User: The target is a putative quinol monooxygenase from an unclassified Bradyrhizobium, possibly just one domain of it. How does this 76-residue minibinder sit on it?

Target: MPEDLDPNYGDERMTTKRPLRRCAVIAVLMSINLMGIQKAVAAYQAPINDTGVRVVAVLKAKPGLEDDTKKALLSVAQESRQEDGCVRYEINQPADDPSVFVFYEVWRSRADLNAHFEKPYFKAVADRLGALLVQPADLKILEPVRP

Starting binder: DEEEIKAFKQLQRLFEVLKDMKKNHPSPKVLKLAEEFKEVLKQVAQYFEDEKIIRKLAEYIEALDGMIEELRKLLQ

Model: Every structure and effect here is computed, with no binding measurements behind it. The binder's first two helices lie along a largely hydrophobic helical stretch of the target. Binder Leu11, Leu14, Val17 and Met21 follow target Met30, Leu34, Val41 and Tyr44, while binder Leu33, Phe37, Val44 and Tyr47 cover target Ile37, Leu29 and Ile26. At one end, binder acids, including Glu49, pair with target Arg22. At the other, binder loop residues His25 and Pro26 rest on target Arg81.

User: How would you describe the impact of Lys23Arg + Glu36Ile + Glu49Asn on binding?

Model: Negative, the prediction says. Binder position 23 has no steady contact either way, and Ile36 gains packing against target Ile37. Neutral Asn49, however, loses the glutamate's salt bridge to target Arg22. That is a plausible cost, though it isn't tested alone. The starting design remains the incumbent, the best so far.

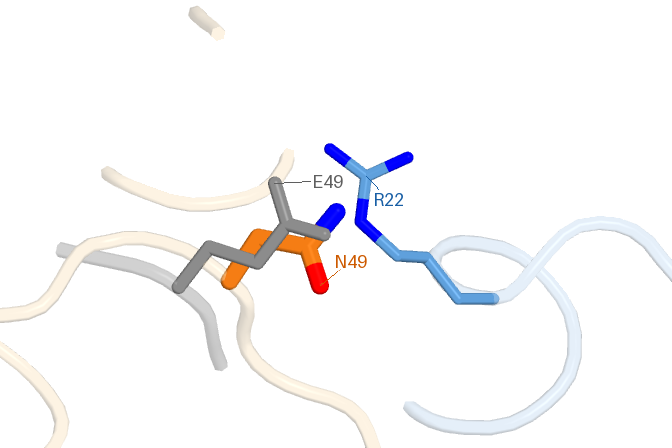
Glu49Asn beside target Arg22, with the old side chain gray, the new one orange and target residues blue. Here and below, any dashes link polar atoms that lie close in one sampled model; only those that persist from model to model count as bonds in the text.

User: Can you tell me whether Met21Ala + Asn24Lys + Gln43Asp improves or worsens binding?

Model: It greatly worsens predicted binding, and no reliable pose emerges. In the incumbent, Met21 lies against target Tyr44, Asn24 against target Glu90, and Gln43 hydrogen-bonds to target Asn33. Shrinking the methionine could remove useful hydrophobic contact, but any of these mutations might contribute.

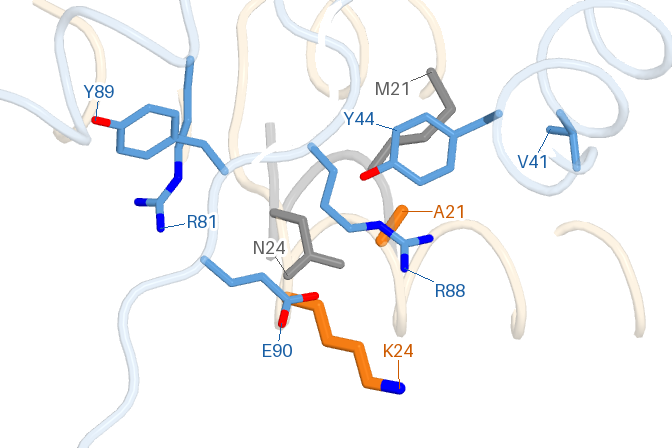
Asn24Lys and Met21Ala, with target Tyr44, Arg88 and Glu90 among the residues drawn.

User: Claim: the Ala7Gln + His25Gln + Pro26Tyr variant and the incumbent bind about equally. True or false?

Model: False; the variant is predicted to bind far better and becomes the incumbent. Ala7 only met target Met30, whereas Gln7 also reaches Ile26 and hydrogen-bonds to the backbone of Cys23. In the loop, Gln25 trades target Arg81 for Tyr44, Val87 and a hydrogen bond to the Cys86 backbone. Tyr26 spreads across target Gln78, Arg81 and Gln82, hydrogen-bonding to Arg81, including backbone to backbone. Binder Asn24 also gains a bond to the target's Tyr89 backbone. Longer side chains with polar tips seem to suit both ends of the site, though the credit can't be divided.

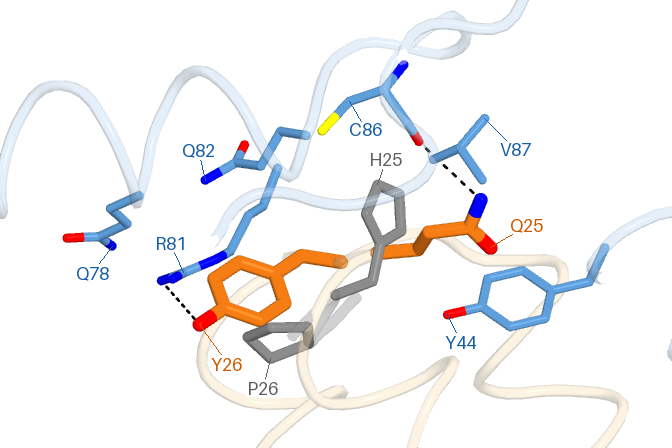
His25Gln and Pro26Tyr with target Tyr44, Gln78, Arg81, Gln82, Cys86 and Val87.

User: What is your verdict on Gln43Ile: a help, a hindrance, or neither?

Model: A large hindrance in the model. Gln43 only grazes target Leu29 and Asn33 in this incumbent, and Ile43 packs against Leu29, which looks harmless. The losses are distant: binder Asn24 and Tyr26 give up backbone bonds to target Tyr89 and Arg81. The local contacts don't explain why.

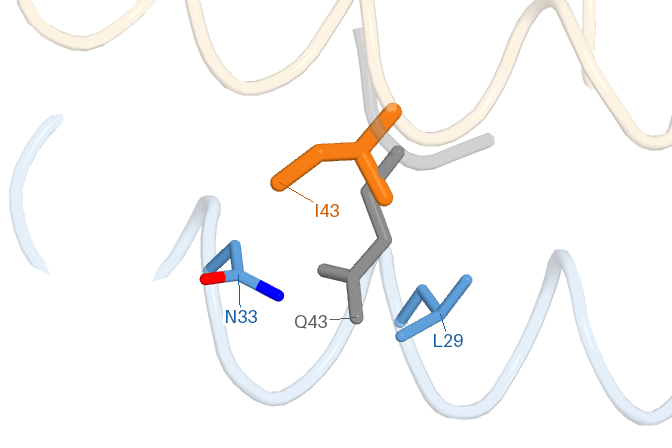
Gln43Ile beside target Leu29 and Asn33.

User: Which direction does affinity move with Met21Asp?

Model: Sharply downward, as predicted, with no dependable placement of the binder. Methionine gives target Tyr44 a flexible, nonpolar partner, while aspartate is short, charged and costly to bury. This mutation comes alone, so it argues directly for keeping Met21, and fits the earlier result involving alanine.

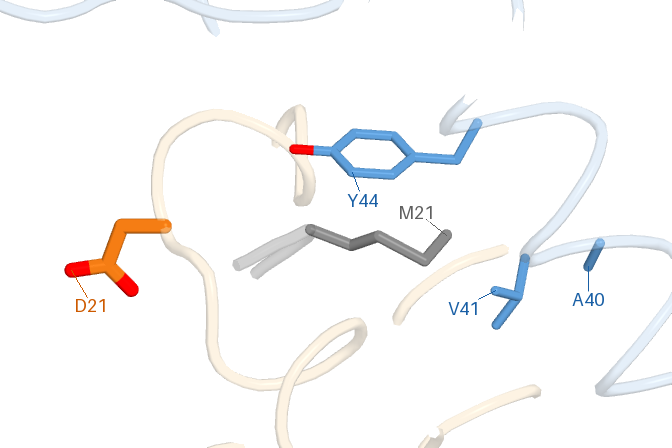
Met21Asp laid onto the incumbent's pose, near target Ala40, Val41 and Tyr44.

User: What impact does Lys23Trp have?

Model: A negative one, by the prediction. Lysine and tryptophan both merely brush target Arg81, so the contacts offer no explanation. A large aromatic side chain finds no new partner here.

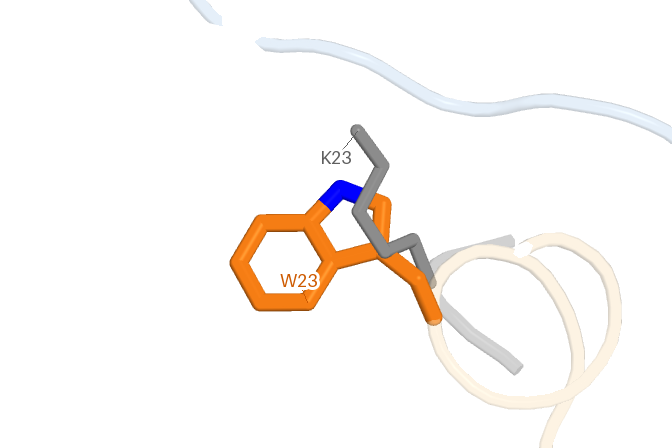
Lys23Trp, with no target residue near enough to be drawn.

User: Does Val17Arg + Leu33Lys + Glu49Lys improve or worsen binding?

Model: It worsens computed binding severely, leaving no trustworthy pose. Binder Val17 normally meets target Val41, Tyr44 and Gln45, Leu33 covers target Ile37 and Ala40, and Glu49 pairs with target Arg22. The variant brings positive charges to largely nonpolar patches and to an arginine, so each mutation is suspect.

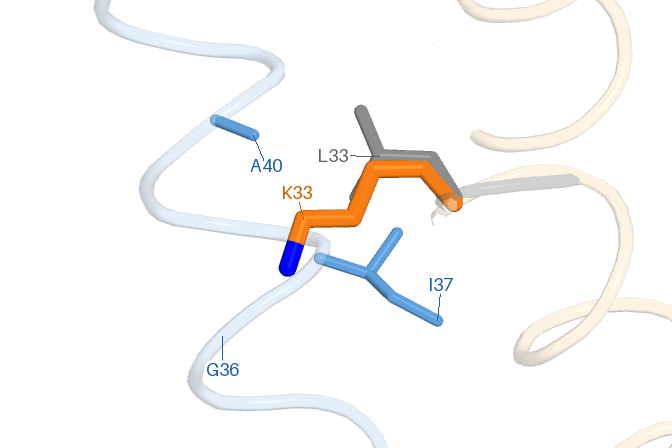
Leu33Lys laid onto the incumbent's pose, near target Gly36, Ile37 and Ala40.

User: True or false: Asp1Asn + Lys23Tyr + Asn24Ala binds about as well as the incumbent?

Model: False; it is expected to bind worse. Binder positions 1 and 23 stay marginal. Ala24 still meets target Arg88, adds Tyr44 and bonds to Tyr89 through its backbone, but it lacks asparagine's amide. Nearby, binder Asp20 and Gln25 lose hydrogen bonds to target Tyr44 and Cys86. The polar network may be loosening, though no single mutation can be blamed.

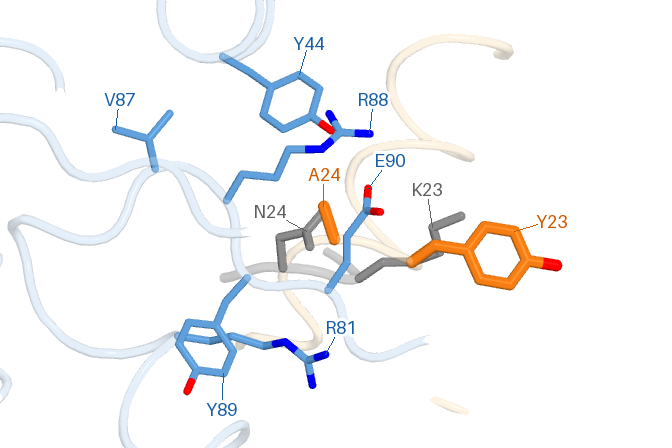
Asn24Ala and Lys23Tyr, with target Tyr44, Arg81, Arg88 and Tyr89 among the residues drawn.

User: Is Glu36Tyr + Gln43Tyr + Glu49Lys a help, a hindrance, or neither?

Model: A major predicted hindrance. The tyrosines do find partners: Tyr36 reaches target Asn33 and Ile37, and Tyr43 lies on target Leu29. But Lys49 replaces the salt bridge to target Arg22 with a like charge, and binder Gln7, Asn24 and Gln25 lose their bonds to the target backbone. Repulsion may contribute, although binder Glu4 now pairs with that arginine.

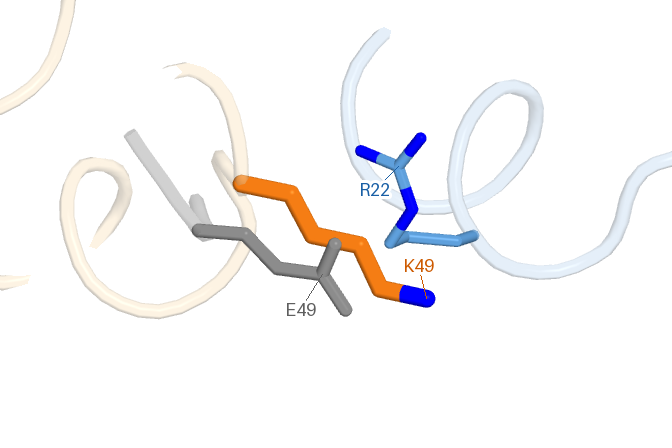
Glu49Lys beside target Arg22.

User: Which way does affinity go with Val17Ala + Glu36Pro + Phe37Tyr?

Model: Steeply downward in the model, and the pose shifts. Ala17 keeps target Val41 but loses the valine's reach to Tyr44 and Gln45. Tyr37 retains the phenylalanine's contacts with target Leu34 and Ile37. Pro36, like the glutamate, hardly meets the target, but proline could distort the second helix. Either that or the smaller Ala17 might unseat the binder.

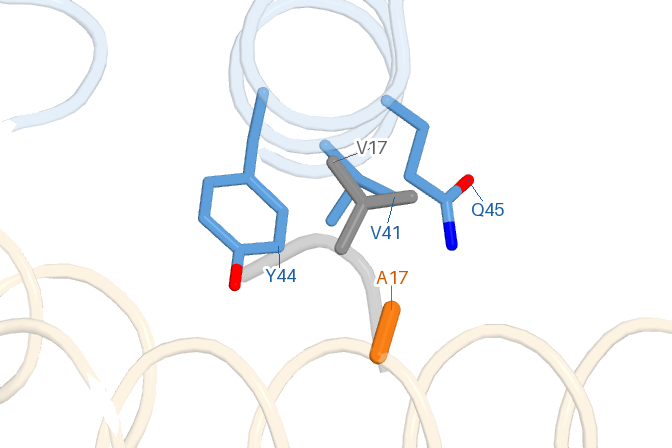
Val17Ala near target Val41, Tyr44 and Gln45.

User: How would you describe the effect of Gln7Gly + Leu33Met + Glu36Asp?

Model: Strongly negative, according to the prediction. Gly7 only skims target Met30, giving up the glutamine's contact with Ile26 and its bond to the Cys23 backbone. Met33 keeps target Ala40 but loses Ile37, which Asp36 now meets. Glycine and aspartate are also poor helix formers, so both packing and helix stability may suffer.

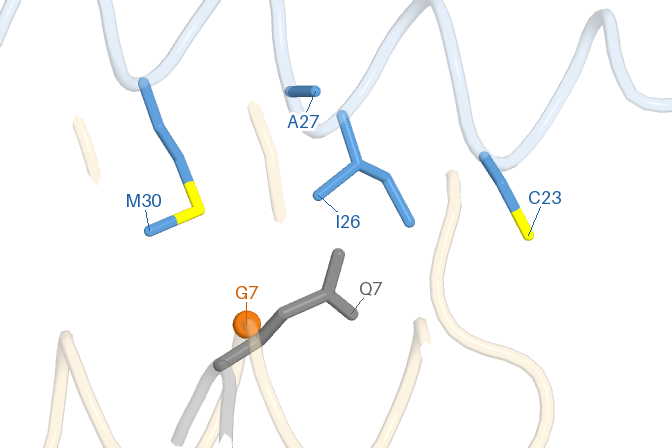
Gln7Gly near target Cys23, Ile26, Ala27 and Met30.

User: Can you tell me whether Leu74Ile improves or worsens binding?

Model: It improves predicted binding, and this variant becomes the incumbent. Leu74, on the binder's third helix, only brushes target Gln78 and Gln82, while Ile74 settles against Gln82. The side chains are equal in size, so the different branching probably fits this edge better.

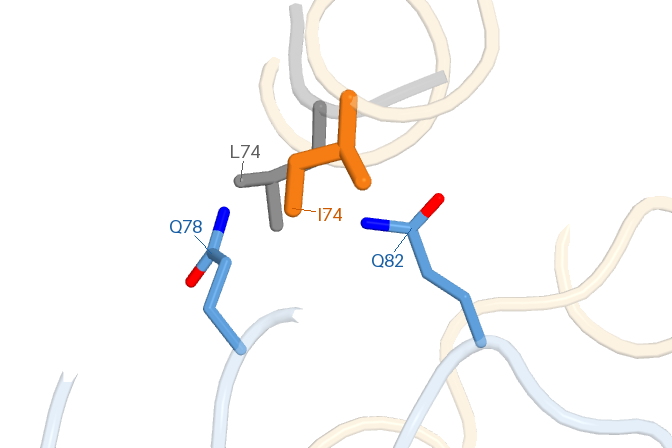
Leu74Ile beside target Gln78 and Gln82.

User: Claim: Arg13His + Val40Thr + Ile54Ala and the incumbent bind about equally. True or false?

Model: True, about equally in the model, so the incumbent stays. His13 hydrogen-bonds to target Gln45, which the arginine barely reached. Thr40, shaped much like valine, keeps target Asn33 and Leu34, and binder position 54 has no steady contact either way. These positions appear tolerant, although gains and losses could be cancelling.

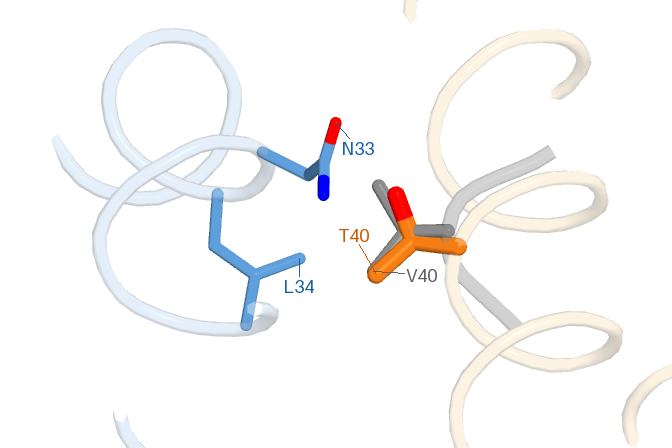
Val40Thr beside target Asn33 and Leu34.

User: Your verdict on Val17Met + Gln25Leu + Tyr47Phe?

Model: A serious hindrance to modelled binding. Met17 keeps the valine's partners and adds target Gln45, and Phe47 still covers target Val25, Ile26 and Leu29. Leu25, lacking an amide, loses the glutamine's bond to the target's Cys86 backbone, and binder Asn24 lets go of target Tyr89. That makes the loop the likeliest trouble spot, though the mutations aren't separated.

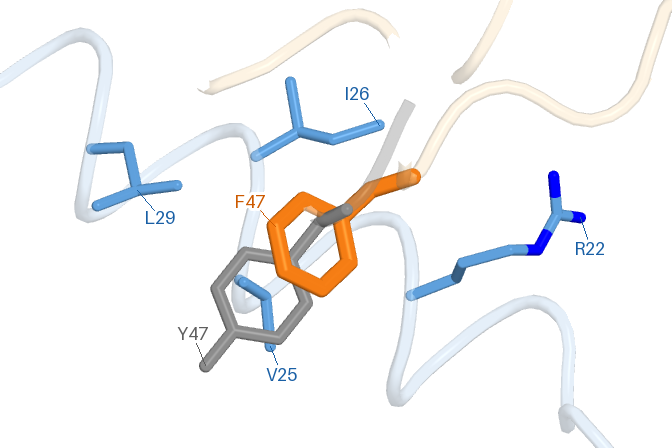
Tyr47Phe with target Arg22, Val25, Ile26 and Leu29.

User: Where does affinity move with Gln10His + Asn24Asp + Glu36Lys?

Model: Far downward, by the prediction, and the binder has no convincing pose. In the incumbent, Gln10 rests on target Met30, Glu36 is peripheral, and Asn24 hydrogen-bonds to target Tyr44 and the Tyr89 backbone. Aspartate keeps asparagine's shape but has no side-chain hydrogen to donate, which could matter, though the other mutations may also contribute.

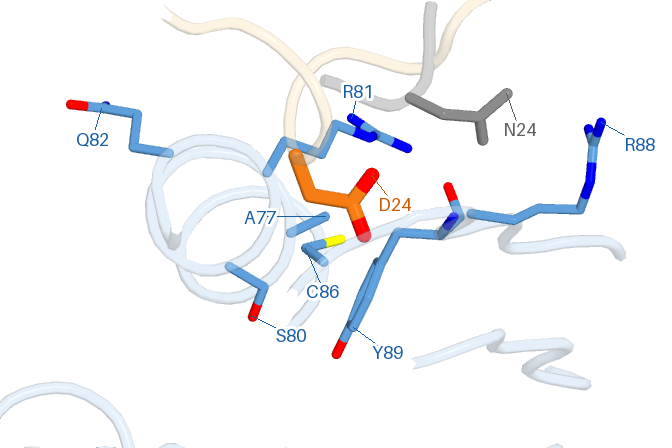
Asn24Asp laid onto the incumbent's pose, with target Arg81, Cys86, Arg88 and Tyr89 among the residues drawn.

User: What is the impact of Gln43Ile now that the incumbent carries Ile74?

Model: Negligible in the prediction, so the incumbent stays. Ile43 keeps target Leu29 and gives up the hydrogen bond Gln43 now makes to target Asn33. The same mutation did far worse with Leu74 present, and the contacts don't explain the difference. That earlier result is therefore no general rule against isoleucine here.

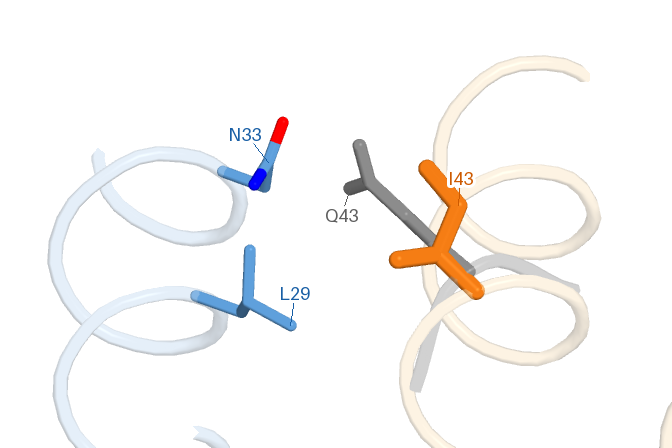
Gln43Ile in the Ile74 design, beside target Leu29 and Asn33.

User: Which design comes out best overall?

Model: The one carrying Ala7Gln + His25Gln + Pro26Tyr + Leu74Ile. It is predicted to bind far better than the start, with a confidently modelled interface.

Its sequence: DEEEIKQFKQLQRLFEVLKDMKKNQYSPKVLKLAEEFKEVLKQVAQYFEDEKIIRKLAEYIEALDGMIEELRKILQ

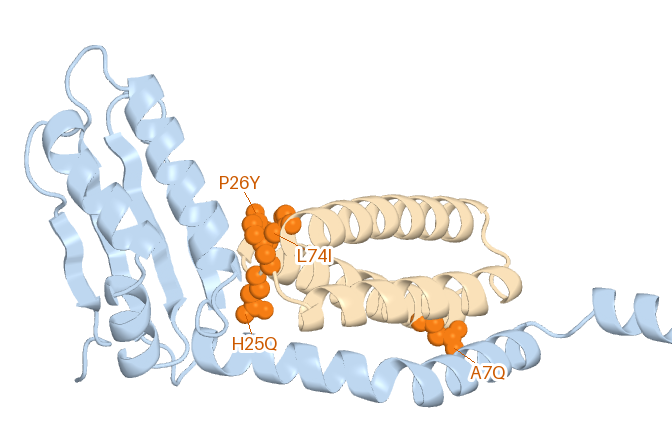
The whole final complex, target pale blue and binder pale orange, with side chains that differ from the start as orange spheres.

User: So what does this target want from a binder?

Model: The predictions favor a hydrophobic middle with polar anchors at both ends. Binder Leu11, Leu14, Val17, Met21, Leu33, Phe37, Val44 and Tyr47 cover the target's helical stretch, with the most direct evidence for Met21 against target Tyr44.

At one end, they favor an acid at binder position 49 for target Arg22, and a long amide at 7 to reach the target backbone. At the other, they favor hydrogen-bonding amides at 24 and 25, tyrosine at 26 across target Arg81, and isoleucine at 74 against target Gln82. Apart from Ile74, these preferences rest on combined mutations.

They disfavor charged or very small side chains at binder positions 17 and 21, lysine at 33 or 49, aromatic bulk at 23, and glycine or proline within the contacting helices. Extra packing alone is a poor guide, since several variants gain it while losing hydrogen bonds around the binder's 24–26 turn, and are predicted to bind worse.